The target was a GNAT family acetyltransferase from Bacillota.

Target sequence: MIESAKISLNFVKKEPFTGSYKGMRYRLHKGEDEIVTTVWPEPFCYEKTADELKTVKKFELTPEGKEEAVKWLNEEYESHFVRKL

Starting nanobody, numbered sequentially along the chain: QVQLVESGGGLVQAGGSLRLSCAASGSSVSLAAMGWYRQAPGKQRELVAAISYKGNTKYADSVKGRFTISRGNAKNTVYLQMNSLSVEDTAVYYCAASEVYYPRLVDYEAGYNYWGQGTQVTVSS

Modelled complex:
């Protein structure tokens, strides 16, 4: 699972944070006073991935909002990126 | 819980204009997707217009060039400017929104999880 403790809110406030988890790519960046959280499938980076592959949710720019963003990343992974038989 | 309230509906003569407004409350962040649907009597509810968090718009073919969706300056407010109205535009108009933007679902009701109660638009000849 994606671990909240490894993602710094202070970093996200300054620069986009990107990562990958088992075929799901993700990005957190600061919007207008909010965390904009994006997921998409590998293999391309954010800039090369078509917008129709990007799922987006926004969260408060607070420690609690970061916790909710990471929770949502793990929910999106389980719902849409785990291979289903 | 997010609540959507529409306003601006009413009676208008064919060829006229109306501007619908929708305000969302109960969200501390901007909603990722907002849009307008309509339902005429005896018909299925259909997409009229949608707008993404980035401002990208989509319109039903039947309203292109006549209707314009826009976001307002106030957080989580959306408008629908309706010009050159005809009797075929008579319907209940619903505001719709979602916290998650699934771009491939923008055409479908399943892409929206909050709905207003609707506002009646009646176009007389």
């Amino acid at each position: 699972m994606i671990e909240s403790a490894k993602i710094s809110l202070n970093f996200v406030k300054k620069e986009p944070f990107t990562g990958s988890y088992k075929g799901m790519r993700y990005r957190l960046h600061k919007g207008e006073d909010e965390i904009v959280t994006t997921v998409w499938p590998e293999p391309f980076c954010y800039e090369k991935t078509a917008d129709e592959l990007k799922t987006v949710k926004k969260f408060e720019l607070t420690p609690e909002g970061k916790e909710e963003a990471v929770k949502w990343l793990n929910e999106e992974y389980e719902s849409h990126f785990v291979r289903k038989l | 819980q997010v609540q959507l309230v529409e306003s601006g509906g009413g009676l208008v003569q064919a060829g006229g204009s109306l501007r619908l407004s929708c305000a969302a409350s109960g969200s501390s962040v901007s909603l990722a997707a907002m849009g307008w649907y309509r339902q005429a009597p005896g018909k299925q509810r259909e997409l009229v217009a949608a707008i993404s968090y980035k401002g990208n718009t989509k319109y039903a073919d039947s309203v292109k060039g006549r209707f314009t969706i826009s976001r307002g300056n106030a957080k989580n407010t959306v408008y629908l400017q309706m010009n050159s109205l005809s009797v075929e535009d008579t319907a209940v108009y619903y505001c719709a929104a979602s916290e998650v933007y699934y771009p491939r679902l923008v055409d479908y009701e399943a892409g929206y999880n909050y709905w207003g109660q609707g506002t009646q638009v009646t176009v007389s000849s």

All structures and binding effects described here were predicted by computation, not measured in a laboratory.

The first step, E99->W in the nanobody's CDR3, ranked far worse than the starting design. E99 had only grazed the target's V56, K57 and K58, yet with tryptophan there the nanobody could not be placed reliably on the target. Trading a negative charge near two lysines for a bulky ring may have spoiled both attraction and fit. The starting design remained the incumbent, the design each new variant had to beat.

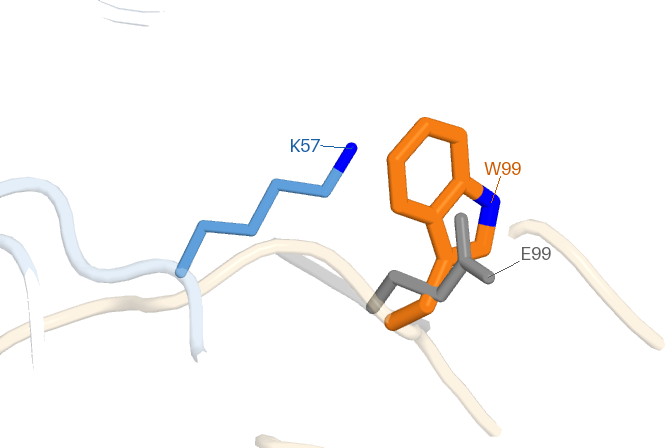
E99->W near target K57, overlaid on the earlier pose, with the old side chain gray, the new one orange and the target blue. These views use one predicted model apiece and draw its polar contacts as dashes; a bond that most other predictions lack is treated as absent in the text.

Step two, P103->K in CDR3, was predicted to destabilize the complex severely and was discarded. Proline had rested against the target's E52 and K54, whereas the mutant had no dependable binding mode. Lysine might have paired with target E52, but losing the rigid ring and adding positive charge near target K54 probably mattered more.

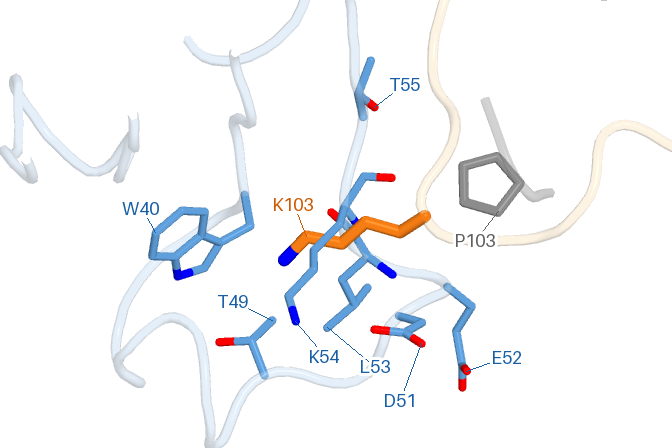
P103->K on the earlier pose, among target residues including D51, E52 and K54.

In step three, E99->H ranked far below the incumbent. The glancing contacts with target V56, K57 and K58 gave way to an uncertain placement. Histidine is smaller than tryptophan, but it too substitutes a ring for a flexible acid, suggesting that glutamate's charge or shape was useful.

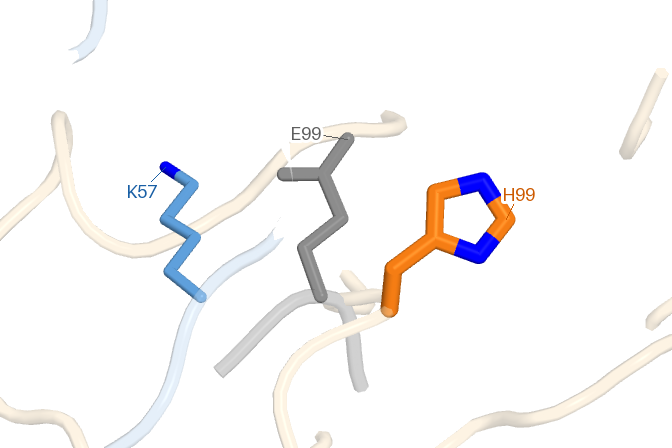
E99->H beside target K57.

Step four combined K54->N + P103->N and was expected to hurt binding badly. The nanobody's K54, in CDR2, had formed a salt bridge with target D51, while P103 had leaned on target E52 and K54. No convincing complex emerged. Asparagine supplies neither a charge nor a rigid ring, although the two losses could not be weighed separately.

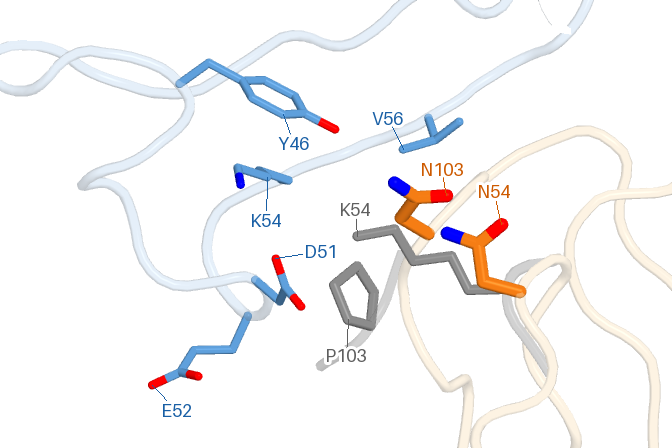
K54->N + P103->N on the earlier pose, with target residues including D51, E52 and K54.

A32->M, in CDR1, was predicted to diminish binding sharply in step five. Alanine had just brushed target V56, and methionine left the nanobody's position unresolved. A residue that makes little contact may still have little room to grow.

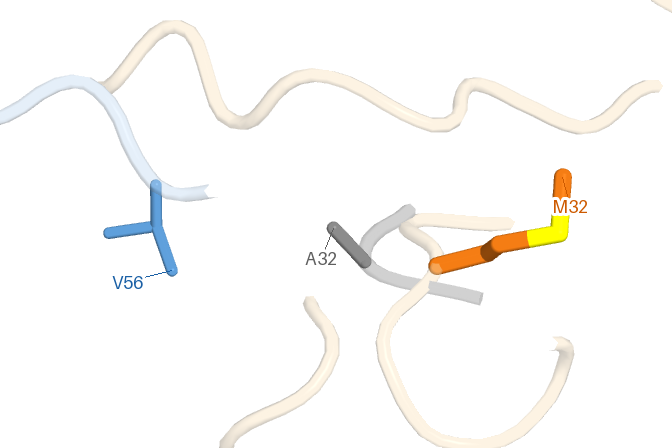
A32->M near target V56, overlaid on the earlier pose.

Step six tried A32->F, which also ranked far worse. The light touch on target V56 was again replaced by an unreliable model. Both a flexible chain and an aromatic ring had fared poorly despite being hydrophobic like valine, which pointed to size as the difficulty.

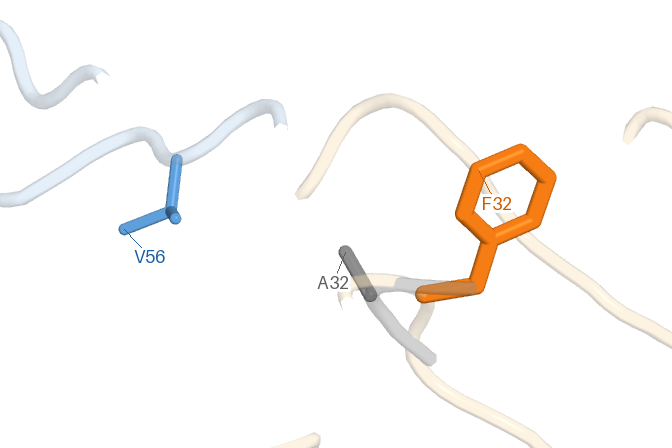
A32->F near target V56, overlaid on the earlier pose.

Step seven, S30->E + Y101->E, ranked worse than the incumbent. In CDR1, S30 had hydrogen-bonded to target E34 and K58 and also made a backbone hydrogen bond with E34; glutamate only skimmed those residues. In CDR3, E101 kept the tyrosine's backbone-to-backbone bond with target V56. The visible damage thus lay at position 30, perhaps through repulsion between acids, but neither mutation was tested alone.

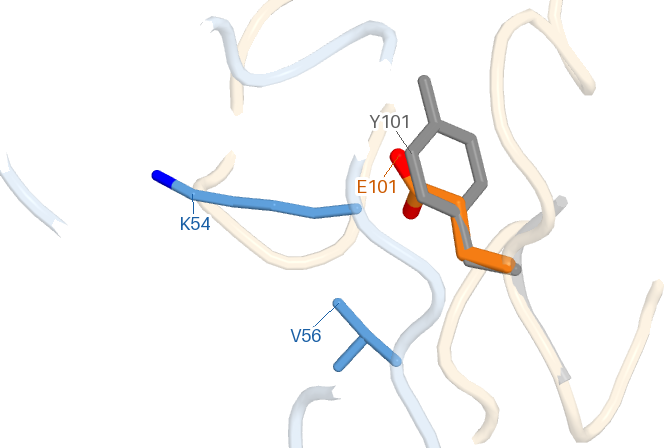
Y101->E with target K54 and V56.

The pair E99->W + P103->Y, in step eight, was predicted to destabilize the complex greatly. With no trustworthy placement, neither E99's light contacts nor P103's packing against target E52 and K54 had a clear replacement. E99->W had already been damaging alone, so the tyrosine's share was unknown.

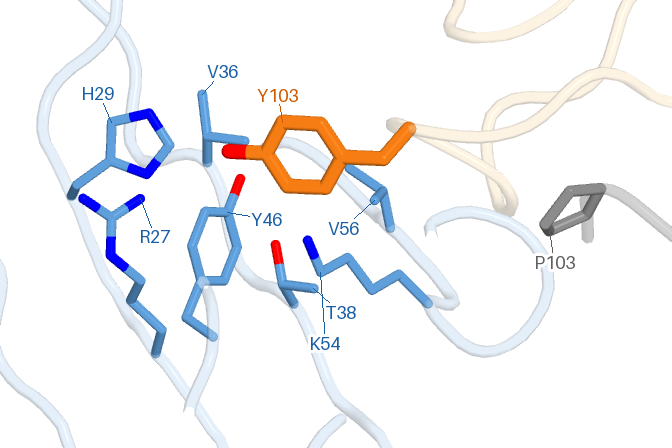
P103->Y on the earlier pose, among target residues including Y46, K54 and V56.

Step nine made V29->F in CDR1, and it ranked far worse. Valine had packed against target K58, F59 and E60. Phenylalanine kept those partners and reached target E34, while the nanobody's S30 gained a backbone hydrogen bond to target K58. These contacts did not explain the result: touching more of the target was no guarantee of a better design.

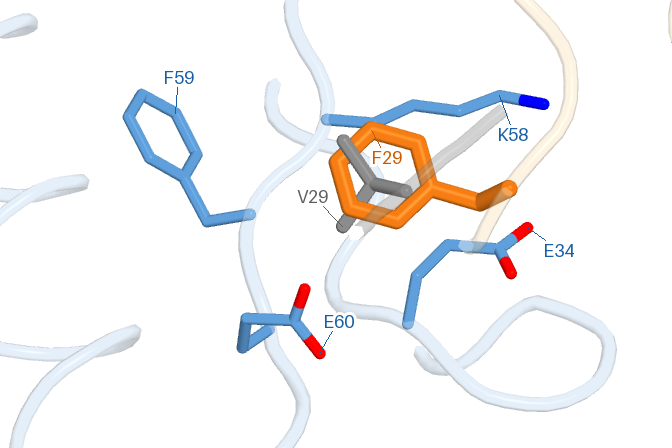
V29->F with target E34, K58, F59 and E60.

In step ten, V100->L in CDR3 was expected to hurt considerably. Valine had lain against K57 on a target strand, but the leucine variant found no well-defined position. Valine branches at its beta carbon and favors an extended backbone, which may have supported the neighboring Y101 in pairing with target V56. Leucine branches farther out.

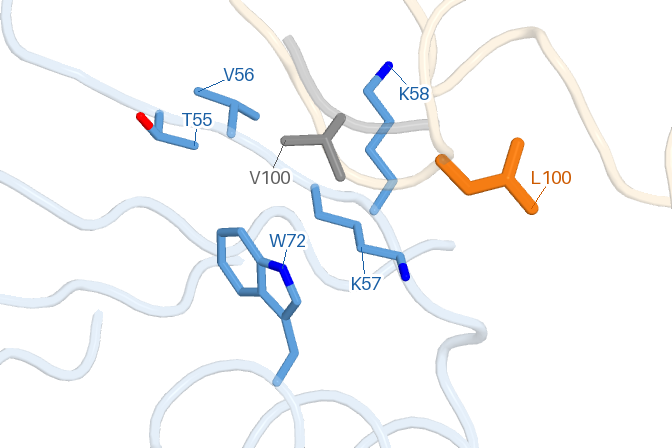
V100->L on the earlier pose, with target T55 through K58 and W72.

S28->Y, the CDR1 mutation of step eleven, was predicted to diminish binding greatly. Serine had both touched and hydrogen-bonded to target E60, and with tyrosine the arrangement of the complex became doubtful. Tyrosine also has a hydroxyl, but probably held it too far from the backbone to serve the same purpose.

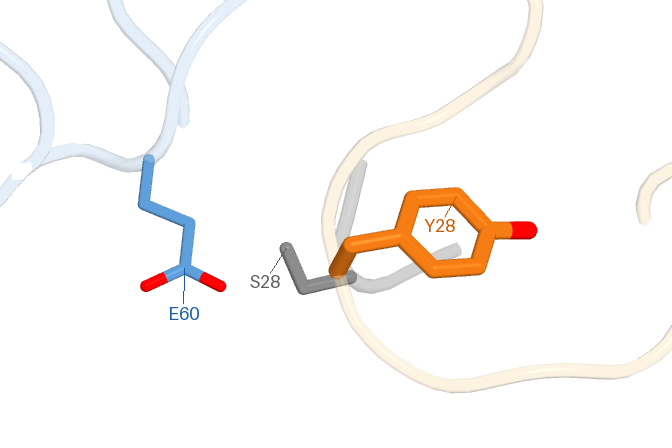
S28->Y beside target E60.

Step twelve, Y102->V in CDR3, ranked far below the incumbent. The tyrosine had packed against target T55, while the valine variant could not be positioned with confidence. A short aliphatic side chain presumably lacked the ring's reach and broad surface.

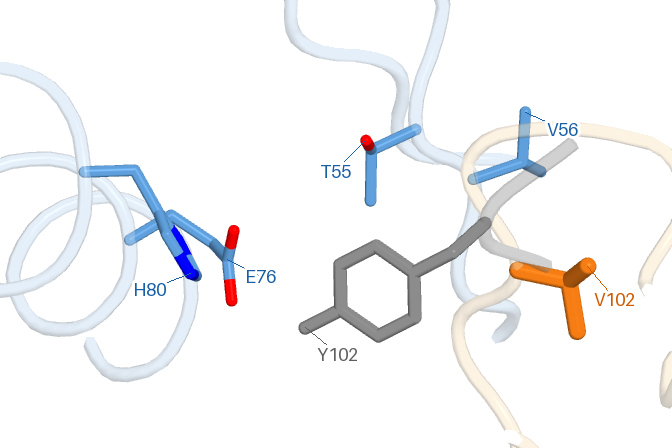
Y102->V on the earlier pose, with target T55, V56, E76 and H80.

With V29->D, step thirteen was predicted to destabilize the complex. In place of valine's packing against target K58, F59 and E60, aspartate brought a negative charge close to E60, making repulsion a likely cause. The starting design was still the incumbent.

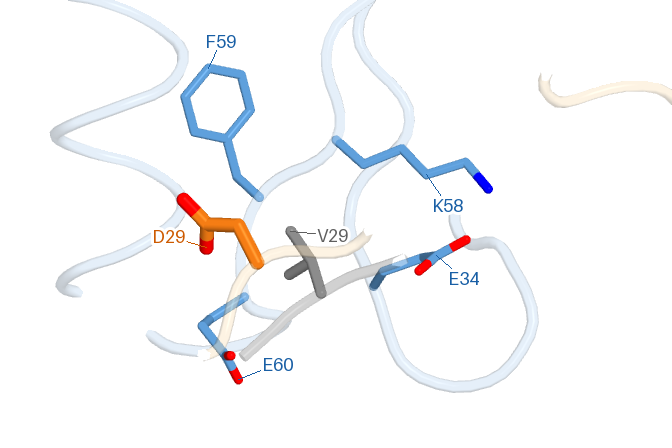
V29->D with target E34, K58, F59 and E60.

Step fourteen joined V100->I + L105->R in CDR3, ranked better and became the incumbent. Isoleucine packed against target K57 as valine had, and neither residue at position 105 made lasting contact with the target. Unlike leucine, isoleucine adds a carbon while preserving beta branching, which may have suited the strand. Arginine might instead have contributed longer-range attraction to the target's acidic residues, so the credit belonged to the pair.

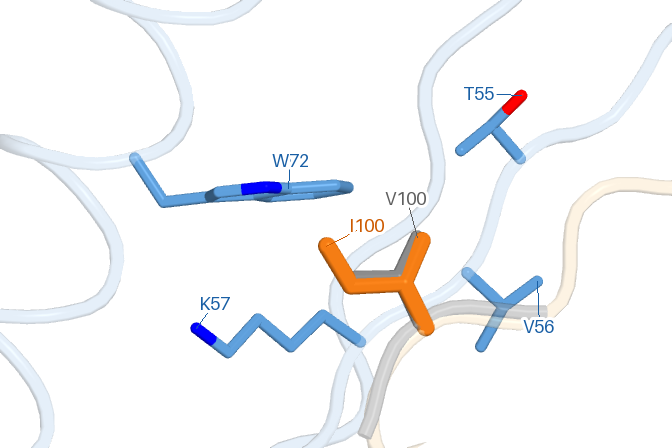
V100->I with target T55, V56, K57 and W72.

Step fifteen added A33->L in CDR1, which was predicted to boost binding and was carried forward. Neither alanine nor leucine steadily touched the target. Elsewhere, however, the nanobody's Y102 gained a hydrogen bond to target E76 and packing against E76 and H80, both helical residues. Leucine may have acted indirectly, by adjusting how CDR3 sat.

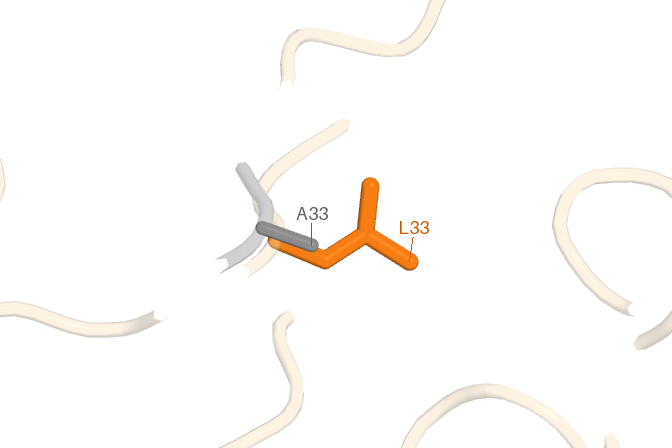
A33->L, with no target residue close enough to be drawn.

In step sixteen, S30->D ranked far worse than the new incumbent and was dropped. Serine's hydrogen bonds to target E34 and K58 vanished, and aspartate made no persistent contact. The nanobody also lost packing between its V29 and those same residues, and between its I100 and target W72. As with the earlier glutamate, repulsion from target E34 was plausible, here apparently unsettling more distant contacts too.

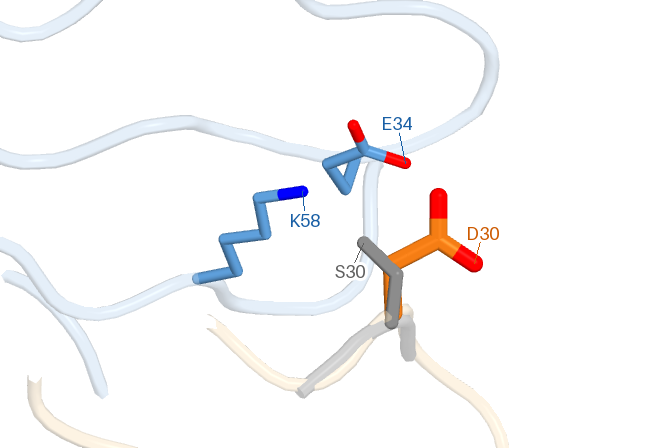
S30->D with target E34 and K58.

A32->P, in step seventeen, was predicted to stabilize the complex and joined the incumbent. Proline brushed target V56 as lightly as alanine had, but the nanobody's E99 gained a salt bridge with target K57. More compact than methionine or phenylalanine, proline may have fitted the available space while stiffening CDR1 in a shape that helped position CDR3.

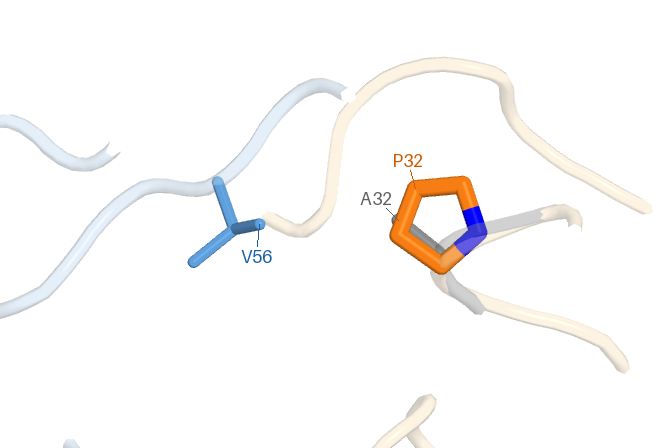
A32->P near target V56.

Step eighteen, S30->L, was expected to hurt and was not kept. Leucine preserved the backbone hydrogen bond to target E34 but lost serine's other bonds to E34 and K58, and the nanobody's V29 no longer packed against target E60. Since leucine is uncharged, the result suggested that serine's small size and hydroxyl mattered beyond simply avoiding repulsion.

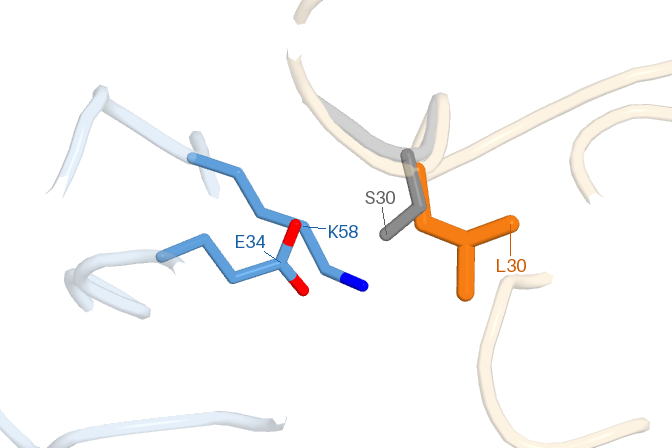
S30->L with target E34 and K58.

The best design overall carried A32->P + A33->L + V100->I + L105->R. It ranked far better than the start, and its interface was predicted with confidence.

Final nanobody: QVQLVESGGGLVQAGGSLRLSCAASGSSVSLPLMGWYRQAPGKQRELVAAISYKGNTKYADSVKGRFTISRGNAKNTVYLQMNSLSVEDTAVYYCAASEIYYPRRVDYEAGYNYWGQGTQVTVSS

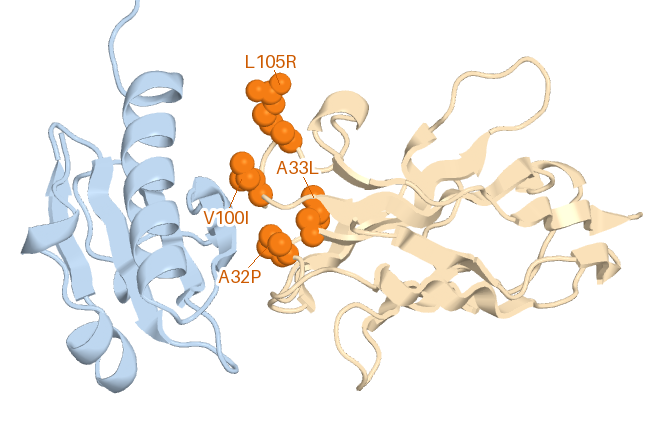
The whole final complex, with the target pale blue, the nanobody pale orange and the side chains that differ from the start as orange spheres.

Taken together, the predictions favored a binder that lay along the target's T55 to F59 strand and met the charged residues around it. In CDR3, Y101 paired backbones with target V56, while an acidic E99 and a beta-branched I100 engaged target K57. The aromatic, hydroxyl-bearing Y102 reached target T55, E76 and H80. A rigid P103 packed against target E52 and K54, with R104 also resting on E52. In CDR1, the preference was for small hydroxyl side chains, S28 facing target E60 and S30 facing target E34 and K58, around a compact, hydrophobic V29. CDR2 supplied Y53 against target V56 and K58, and a positive K54 opposite target D51.

The models disfavored acids at nanobody positions 29 and 30, bulky side chains at 28, 29, 30 and 32, rings at 99, leucine at 100, valine at 102 and lysine at 103. They favored preserving the chemistry of the direct contacts and refining the residues behind them, where proline at 32 and leucine at 33 each brought new interactions elsewhere in the interface.